# Fitting a minibinder to an archaeal PadR family regulator

The site on this archaeal PadR family transcriptional regulator poses a problem of mixed chemistry. Its largely helical surface sets aromatic and aliphatic side chains among lysines and arginines, so a binder must cover nonpolar patches without stranding the neighbouring charges.

Target sequence: MSNSDRIGRVQEGLTPSDRISSYRGHLKMALLRCLMERDMHGLEMINRMEEITSGDWRPSPGSVYPQLQEFERKGLIRRVGTSGRPVNFTLTGKGKRTFKTLRERMNNYMVFIRWITGQ

Starting binder sequence: DDDDEDDEFIRWLLGFLEFMMIRDIVALTDLSKKSKKKAQKVIDEEEKKSGFDDDNYSLDALDDLRKKVEDAMDDKDRKKFKKLLKKGLKIIYQ

A model of the two together, with the target as the first chain:
Amino acid sequence: MSNSDRIGRVQEGLTPSDRISSYRGHLKMALLRCLMERDMHGLEMINRMEEITSGDWRPSPGSVYPQLQEFERKGLIRRVGTSGRPVNFTLTGKGKRTFKTLRERMNNYMVFIRWITGQ
Amino acid sequence: DDDDEDDEFIRWLLGFLEFMMIRDIVALTDLSKKSKKKAQKVIDEEEKKSGFDDDNYSLDALDDLRKKVEDAMDDKDRKKFKKLLKKGLKIIYQ
Repeated sequence: MSNSDRIGRVQEGLTPSDRISSYRGHLKMALLRCLMERDMHGLEMINRMEEITSGDWRPSPGSVYPQLQEFERKGLIRRVGTSGRPVNFTLTGKGKRTFKTLRERMNNYMVFIRWITGQ
Repeated sequence: DDDDEDDEFIRWLLGFLEFMMIRDIVALTDLSKKSKKKAQKVIDEEEKKSGFDDDNYSLDALDDLRKKVEDAMDDKDRKKFKKLLKKGLKIIYQ
């Protein structure tokens, strides 16, 4: 295998951390997906994304918390408090509908990807 | 319509998917290695310049990216890319 072939394959299969650092769209979807599983506080969501990606992606609190604030302002999530604990977030009805629309569009996208790759 | 924030999120999602589609057609199809290399360089340069890293998928920025990616390809690969992108956009919008 030539060096150019290895470089091309490495670039196509760049680690999630390389791709994620240049790509914030995945963060929006991942945060909503976490809250579809259960109510979580910000650190739990960060840990969940790291766990699912086997350590390849751990978004920073500096990127996560501003995004959660934006989701809150848009009415997609709300805070649910527990005394003496970090604040949990939960999806609103609007947040659940928004994620379901996102999932549908992503499913259509994946149909296209499977088709062009012959899978 | 009655949910401006929903329209904004849907617009963001469609822009995000179009950016991913341009990148994935270049990476995942049987375009020539020369076209893939040139197109990927354009994608990398435009991503940094256009602020795609900041969730800014404006129609103008996406149109500029698409045209530059097409111009980086030879005629055969450009035609294939255009057909695949058109088909993918139709699938996403249905």

All structures and effects here are computed, and none is measured.

The 94-residue minibinder lays helix 2 across the site, from target K28 and L102 to Y109 and F112, while helix 5 reaches target W115. Each step alters the current lead and is carried forward only if predicted binding improves. Substitutions always refer to the binder.

## Step 1: W12F + L28M

Grafting W12F + L28M onto the starting design leaves its predicted grip unchanged. In helix 2, F12 covers target G25 and K28 as tryptophan did, and M28 inherits the contact with target T117. Both substitutions conserve nonpolar character.

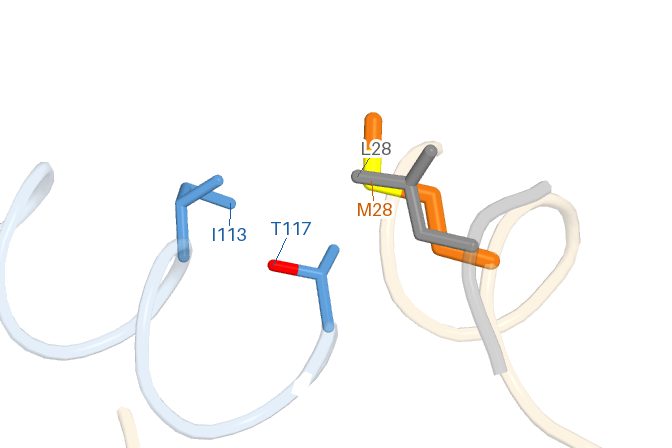
L28M near target I113 and T117, with the old side chain gray, the new one orange and target residues blue. Throughout, dashed lines are the polar contacts of just the one model drawn; the text goes by what most predictions agree on, which may be fewer bonds.

## Step 2: E5L + W12N + D63E

The verdict on E5L + W12N + D63E is an equivalent binder, as modelled. In helix 1, L5 still touches target K74 but cannot keep glutamate's salt bridge to target K94. N12 only grazes target K28, and position 63 stays outside the interface. The binder also shifts, blurring the individual effects.

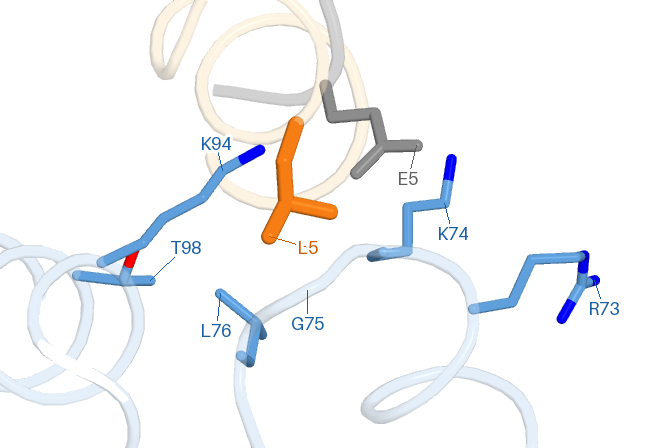
E5L with target K74, L76, K94 and T98.

## Step 3: L13F + E47T

The L13F + E47T variant has a tighter predicted grip and becomes the current lead. In helix 2, leucine lay against target L102 and R105, whereas phenylalanine spans target L102 and M29. T47, in helix 3, gives up only a glancing contact with target S22. Better filling of a hydrophobic patch by the ring is the likely explanation, although neither substitution is tested alone.

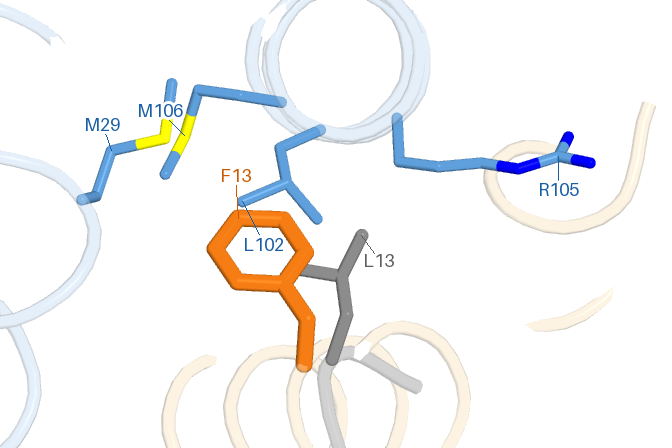
L13F among target M29, L102, R105 and M106.

## Step 4: W12E + M21Q + R23Q

W12E + M21Q + R23Q preserves predicted binding. E12 replaces packing against target K28 with a salt bridge, which may offset the missing ring. Further along helix 2, Q21 retains target Y109 but loses target F112. Position 23 makes no lasting contact either way.

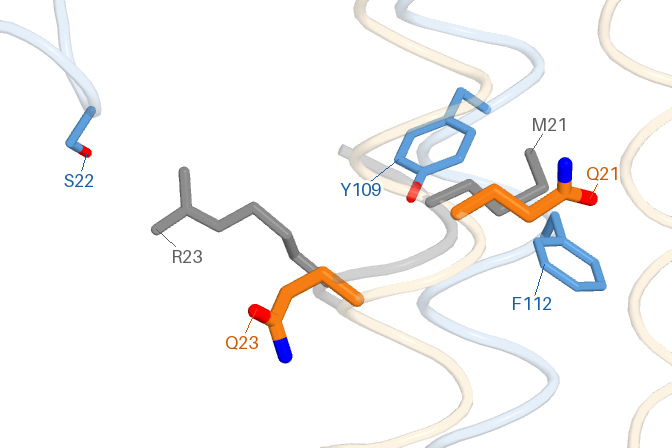
M21Q and R23Q with target S22, Y109 and F112.

## Step 5: D6G

Introducing D6G leaves the computed grip as it was. The helix 1 aspartate formed a salt bridge with target K94 and a hydrogen bond with target T98, and glycine makes neither. Such polar bonds may gain little over bonds to water.

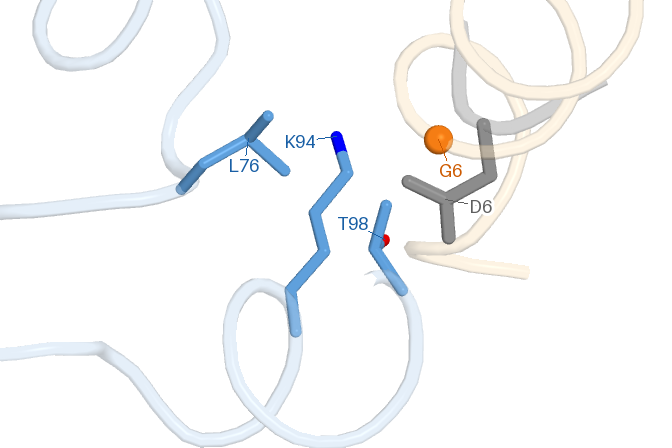
D6G near target L76, K94 and T98.

## Step 6: D2F + D6S

D2F + D6S yields a binder predicted to be equivalent. Both aspartates paired with target K94, yet F2 finds no steady partner and S6 only brushes the surface. These salt bridges appear dispensable.

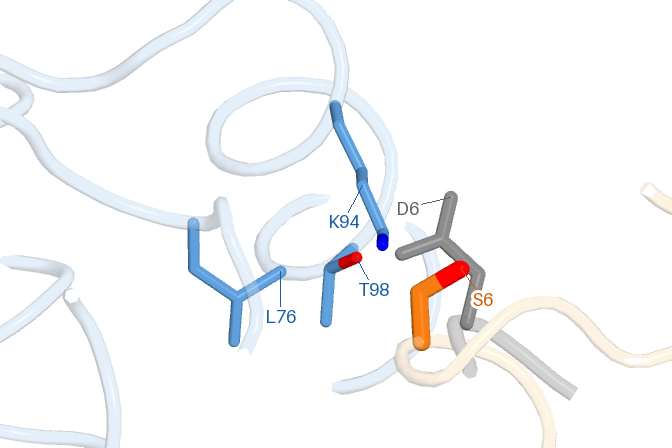
D6S near target L76, K94 and T98.

## Step 7: E5D + I91N

With E5D + I91N, the modelled grip is neither tighter nor looser. Position 5 remains marginal. In helix 5, N91 trades isoleucine's packing on target N108 and F112 for an added hydrogen bond to the N108 backbone, suggesting that hydrophobic bulk is optional here.

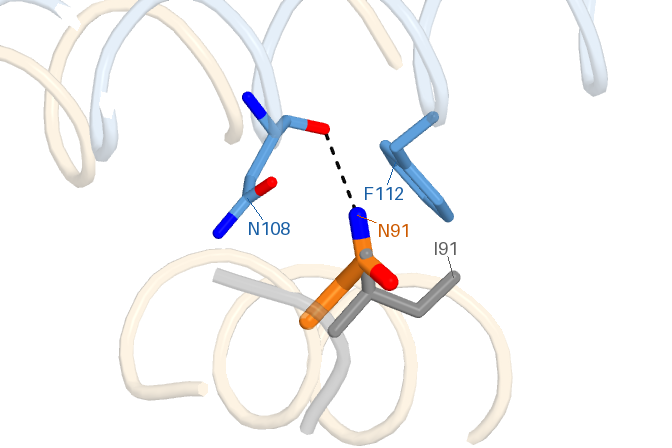
I91N beside target N108 and F112.

## Step 8: L14E

The expected consequence of L14E is preserved binding. This helix 2 position keeps its packing against target R105 and adds a salt bridge. Backbone hydrogen bonds from binder M21 and Q94 disappear, however, and the cost of desolvating the charges may also cancel the gain.

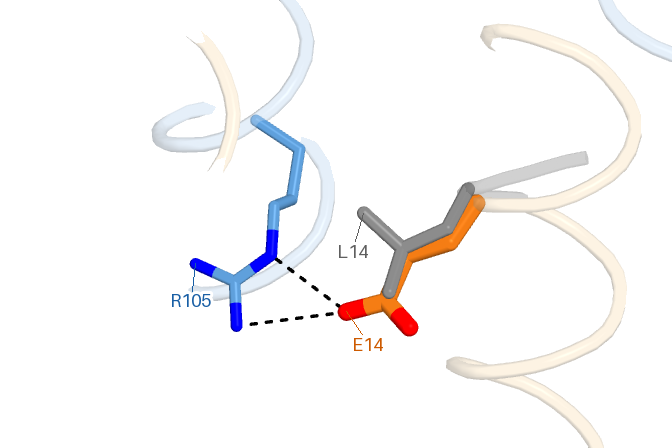
L14E beside target R105.

## Step 9: F16S + R23T + L28M

Placing F16S + R23T + L28M on the current lead loosens its predicted grip. F16, in helix 2, lay over target G25 and H26, and serine reaches neither. Position 23 remains free, while M28 keeps target T117 and exchanges I116 for I113. Since L28M was tolerated earlier, the lost ring is the probable cause: glycine leaves an open surface that a broad side chain can cover.

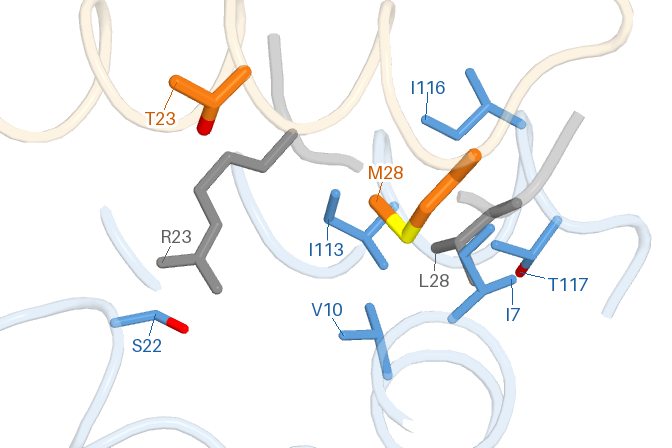
L28M and R23T with target S22, I113, I116 and T117.

## Step 10: D53N + K87R

The computed verdict on D53N + K87R is an equivalent binder. Loop position 53 only skims target R24 before and after. In helix 5, arginine rests on target W115 as lysine did, both offering a long chain to the ring.

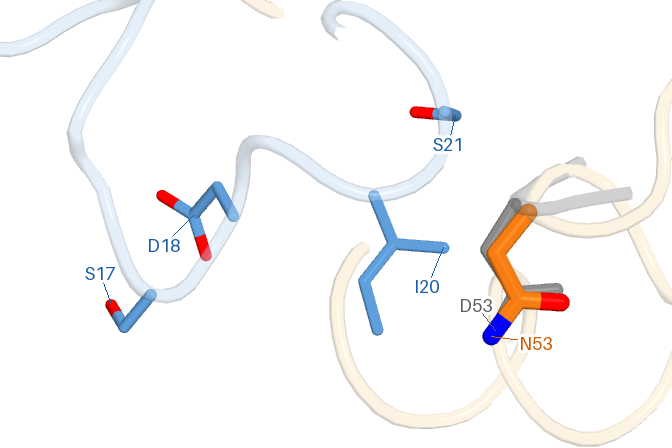
D53N near target S17, D18, I20 and S21.

## Step 11: E5L

The E5L variant is predicted to grip more tightly and becomes the current lead. Glutamate only grazed target R73, K74 and K94. Leucine settles against target R97, plausibly along its aliphatic stem, and binder D4 gains a salt bridge to that arginine. E5L brought no gain in step 2, with different companions and a different lead, so its value seems to depend on context.

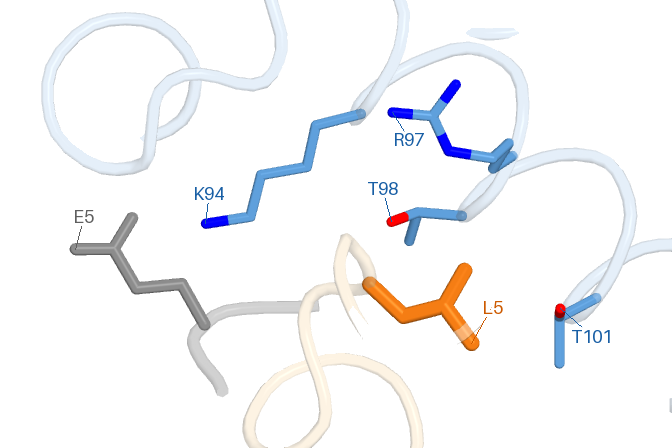
E5L, with the old binder laid onto the new pose, near target K94, R97, T98 and T101.

## Step 12: F16W + L28Q + Y93W

F16W + L28Q + Y93W preserves modelled binding. W16 still covers target G25 and H26 and extends to M106, consistent with a preference for a ring here. Q28 retains target T117, and position 93, in helix 5, still only grazes target R105.

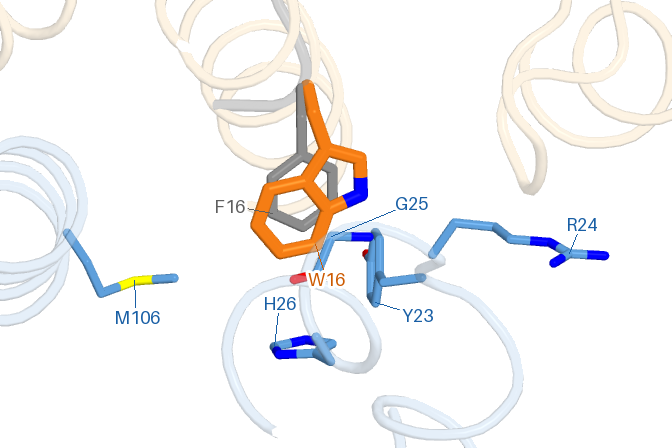
F16W with target Y23, G25, H26 and M106.

## Step 13: M20F + D30E + K87L

Adding M20F + D30E + K87L does not change the expected grip. In helix 2, F20 exchanges packing on target Y109 for Y23 and H26 while keeping the backbone hydrogen bond to Y109. L87 adds target F112 to W115, and loop position 30 remains free. The contacts do not explain why the extra packing brings no gain.

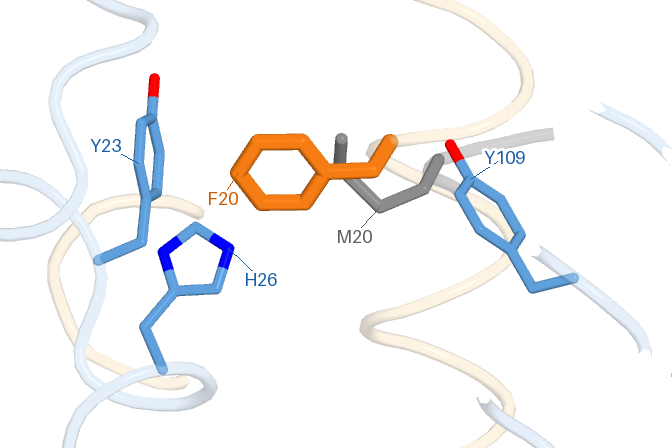
M20F among target Y23, H26 and Y109.

## Step 14: D1M + I92V

D1M + I92V is predicted to give an equivalent binder. Position 1 stays clear of the target. In helix 5, valine maintains isoleucine's packing on target Y109 and backbone hydrogen bond to R105, so the smaller branched side chain seems sufficient.

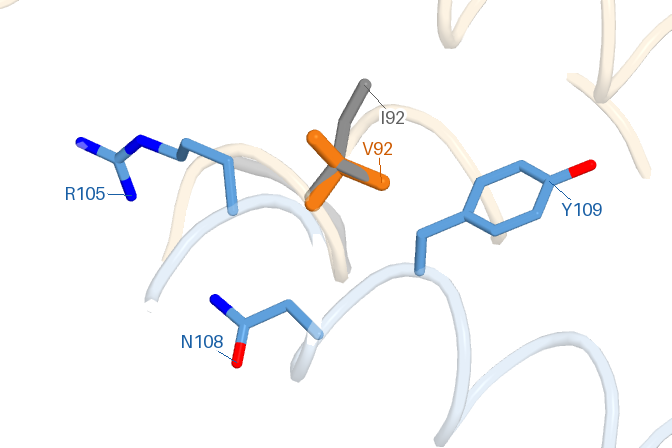
I92V beside target R105, N108 and Y109.

## Step 15: D6R + A27K

The computed grip of D6R + A27K matches that of the current lead. R6 abandons aspartate's contacts with target K74, K94 and T98, and binder D4 loses target R97. Position 27, in helix 2, touches nothing steadily. Even charge reversal is tolerated at position 6, perhaps because arginine can turn toward solvent.

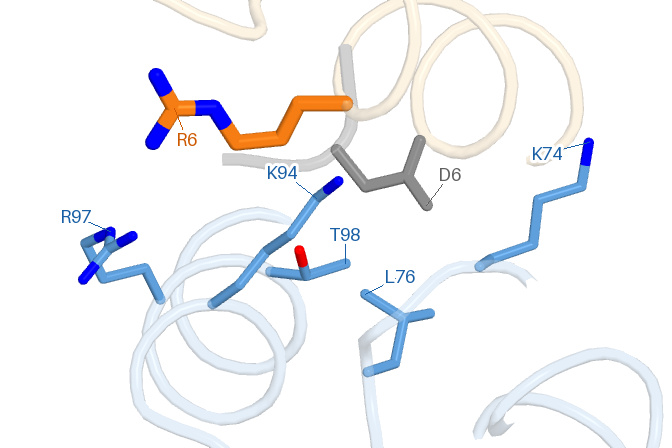
D6R near target K74, K94, R97 and T98.

## Step 16: F9E + T47E + I91A

F9E + T47E + I91A strengthens predicted binding, and the variant becomes the current lead. In helix 2, F9 occupied a mixed patch including target K28, L32, F71, L76 and L102. Glutamate keeps the F71 and L76 contacts while forming salt bridges to target K28 and K74. The restored E47 now hydrogen-bonds to target Y23, and A91 exchanges packing on target N108 and F112 for a backbone hydrogen bond to N108. Pairing the lysines is a plausible source of the gain, but no substitution is isolated.

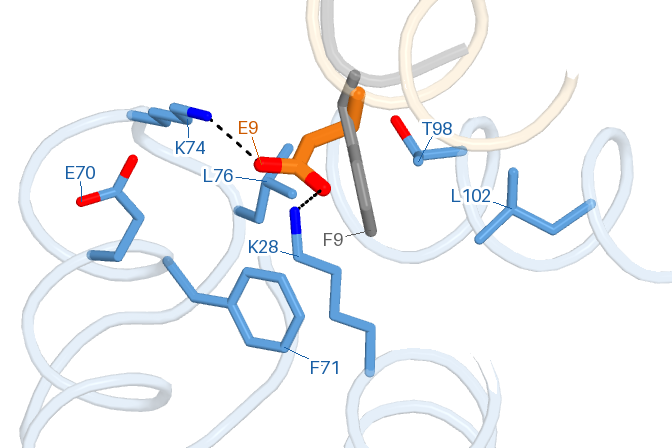
F9E among target K28, F71, K74 and L76.

## Step 17: Y93M

Grafting Y93M onto the current lead leaves its modelled grip unchanged. Methionine, like tyrosine, scarcely reaches target R105, so this position seems to contribute little. Binder Q94 loses its backbone hydrogen bond to R105 without evident cost.

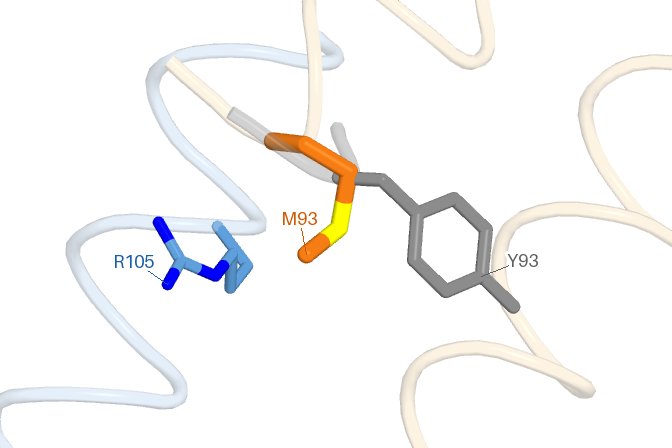
Y93M near target R105.

## Step 18: D1S + L17F + Q94S

D1S + L17F + Q94S gives a severely impaired binder, as predicted by the model. S1 remains free, and S94 keeps the backbone hydrogen bond to target R105. In the middle of helix 2, L17 fitted against target R105, M106 and Y109, whereas F17 loses R105. The binder shifts, and its F16 and F19 leave target Y23. The ring is probably too bulky for this position, though it is not tested alone.

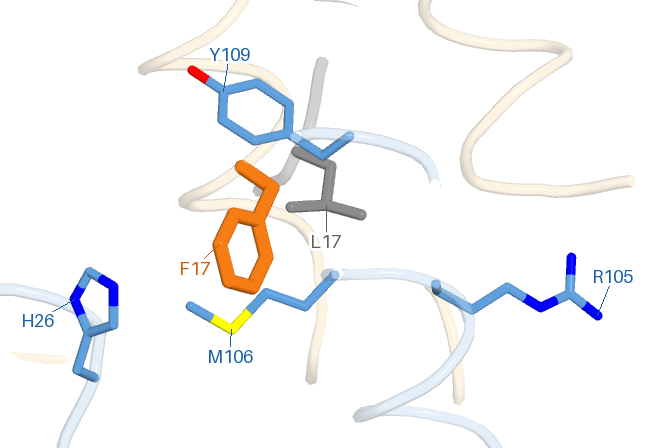
L17F among target H26, R105, M106 and Y109.

## What the target wants

The best design comes from step 16 and carries E5L + F9E + L13F + I91A, with position 47 back to glutamate. It is predicted to bind far better than the start, through a confidently modelled interface.

Final binder sequence: DDDDLDDEEIRWFLGFLEFMMIRDIVALTDLSKKSKKKAQKVIDEEEKKSGFDDDNYSLDALDDLRKKVEDAMDDKDRKKFKKLLKKGLKAIYQ

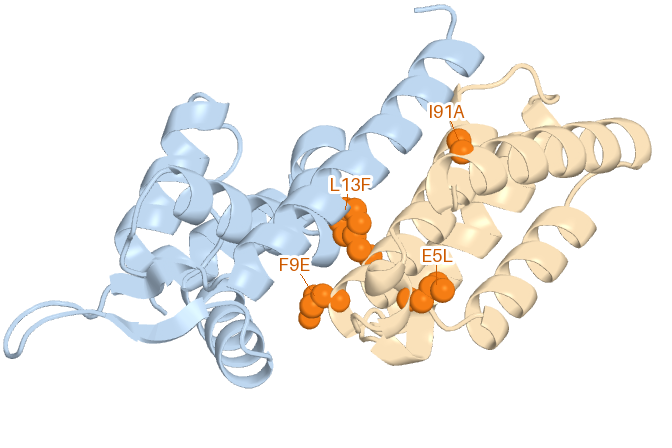
The final complex, with the target pale blue, the binder pale orange and side chains that differ from the start as orange spheres.

The predictions favor a nonpolar core along binder helix 2: phenylalanine at 13 against target M29, L102 and M106, an aromatic ring at 16 over target G25 and H26, and leucine at 17 beside target Y109. Binder M20, M21, D24 and I25 continue the interface across target Y109 and F112, although 20 and 21 accept alternatives. Helix 5 supplies a long or aliphatic side chain at 87 for target W115 and a branched one at 92 for target Y109.

Around this core, the favored design has glutamate at 9 between target K28 and K74, and at 47 beside target Y23. Leucine at 5 helps in one context, though it has no steady contact in the final model. Binder positions 6, 12, 28, 91 and 93 are permissive, and an added salt bridge does not by itself ensure a gain. The changes to avoid, as inferred from combined substitutions, are a small polar residue at 16 and a bulky ring at 17.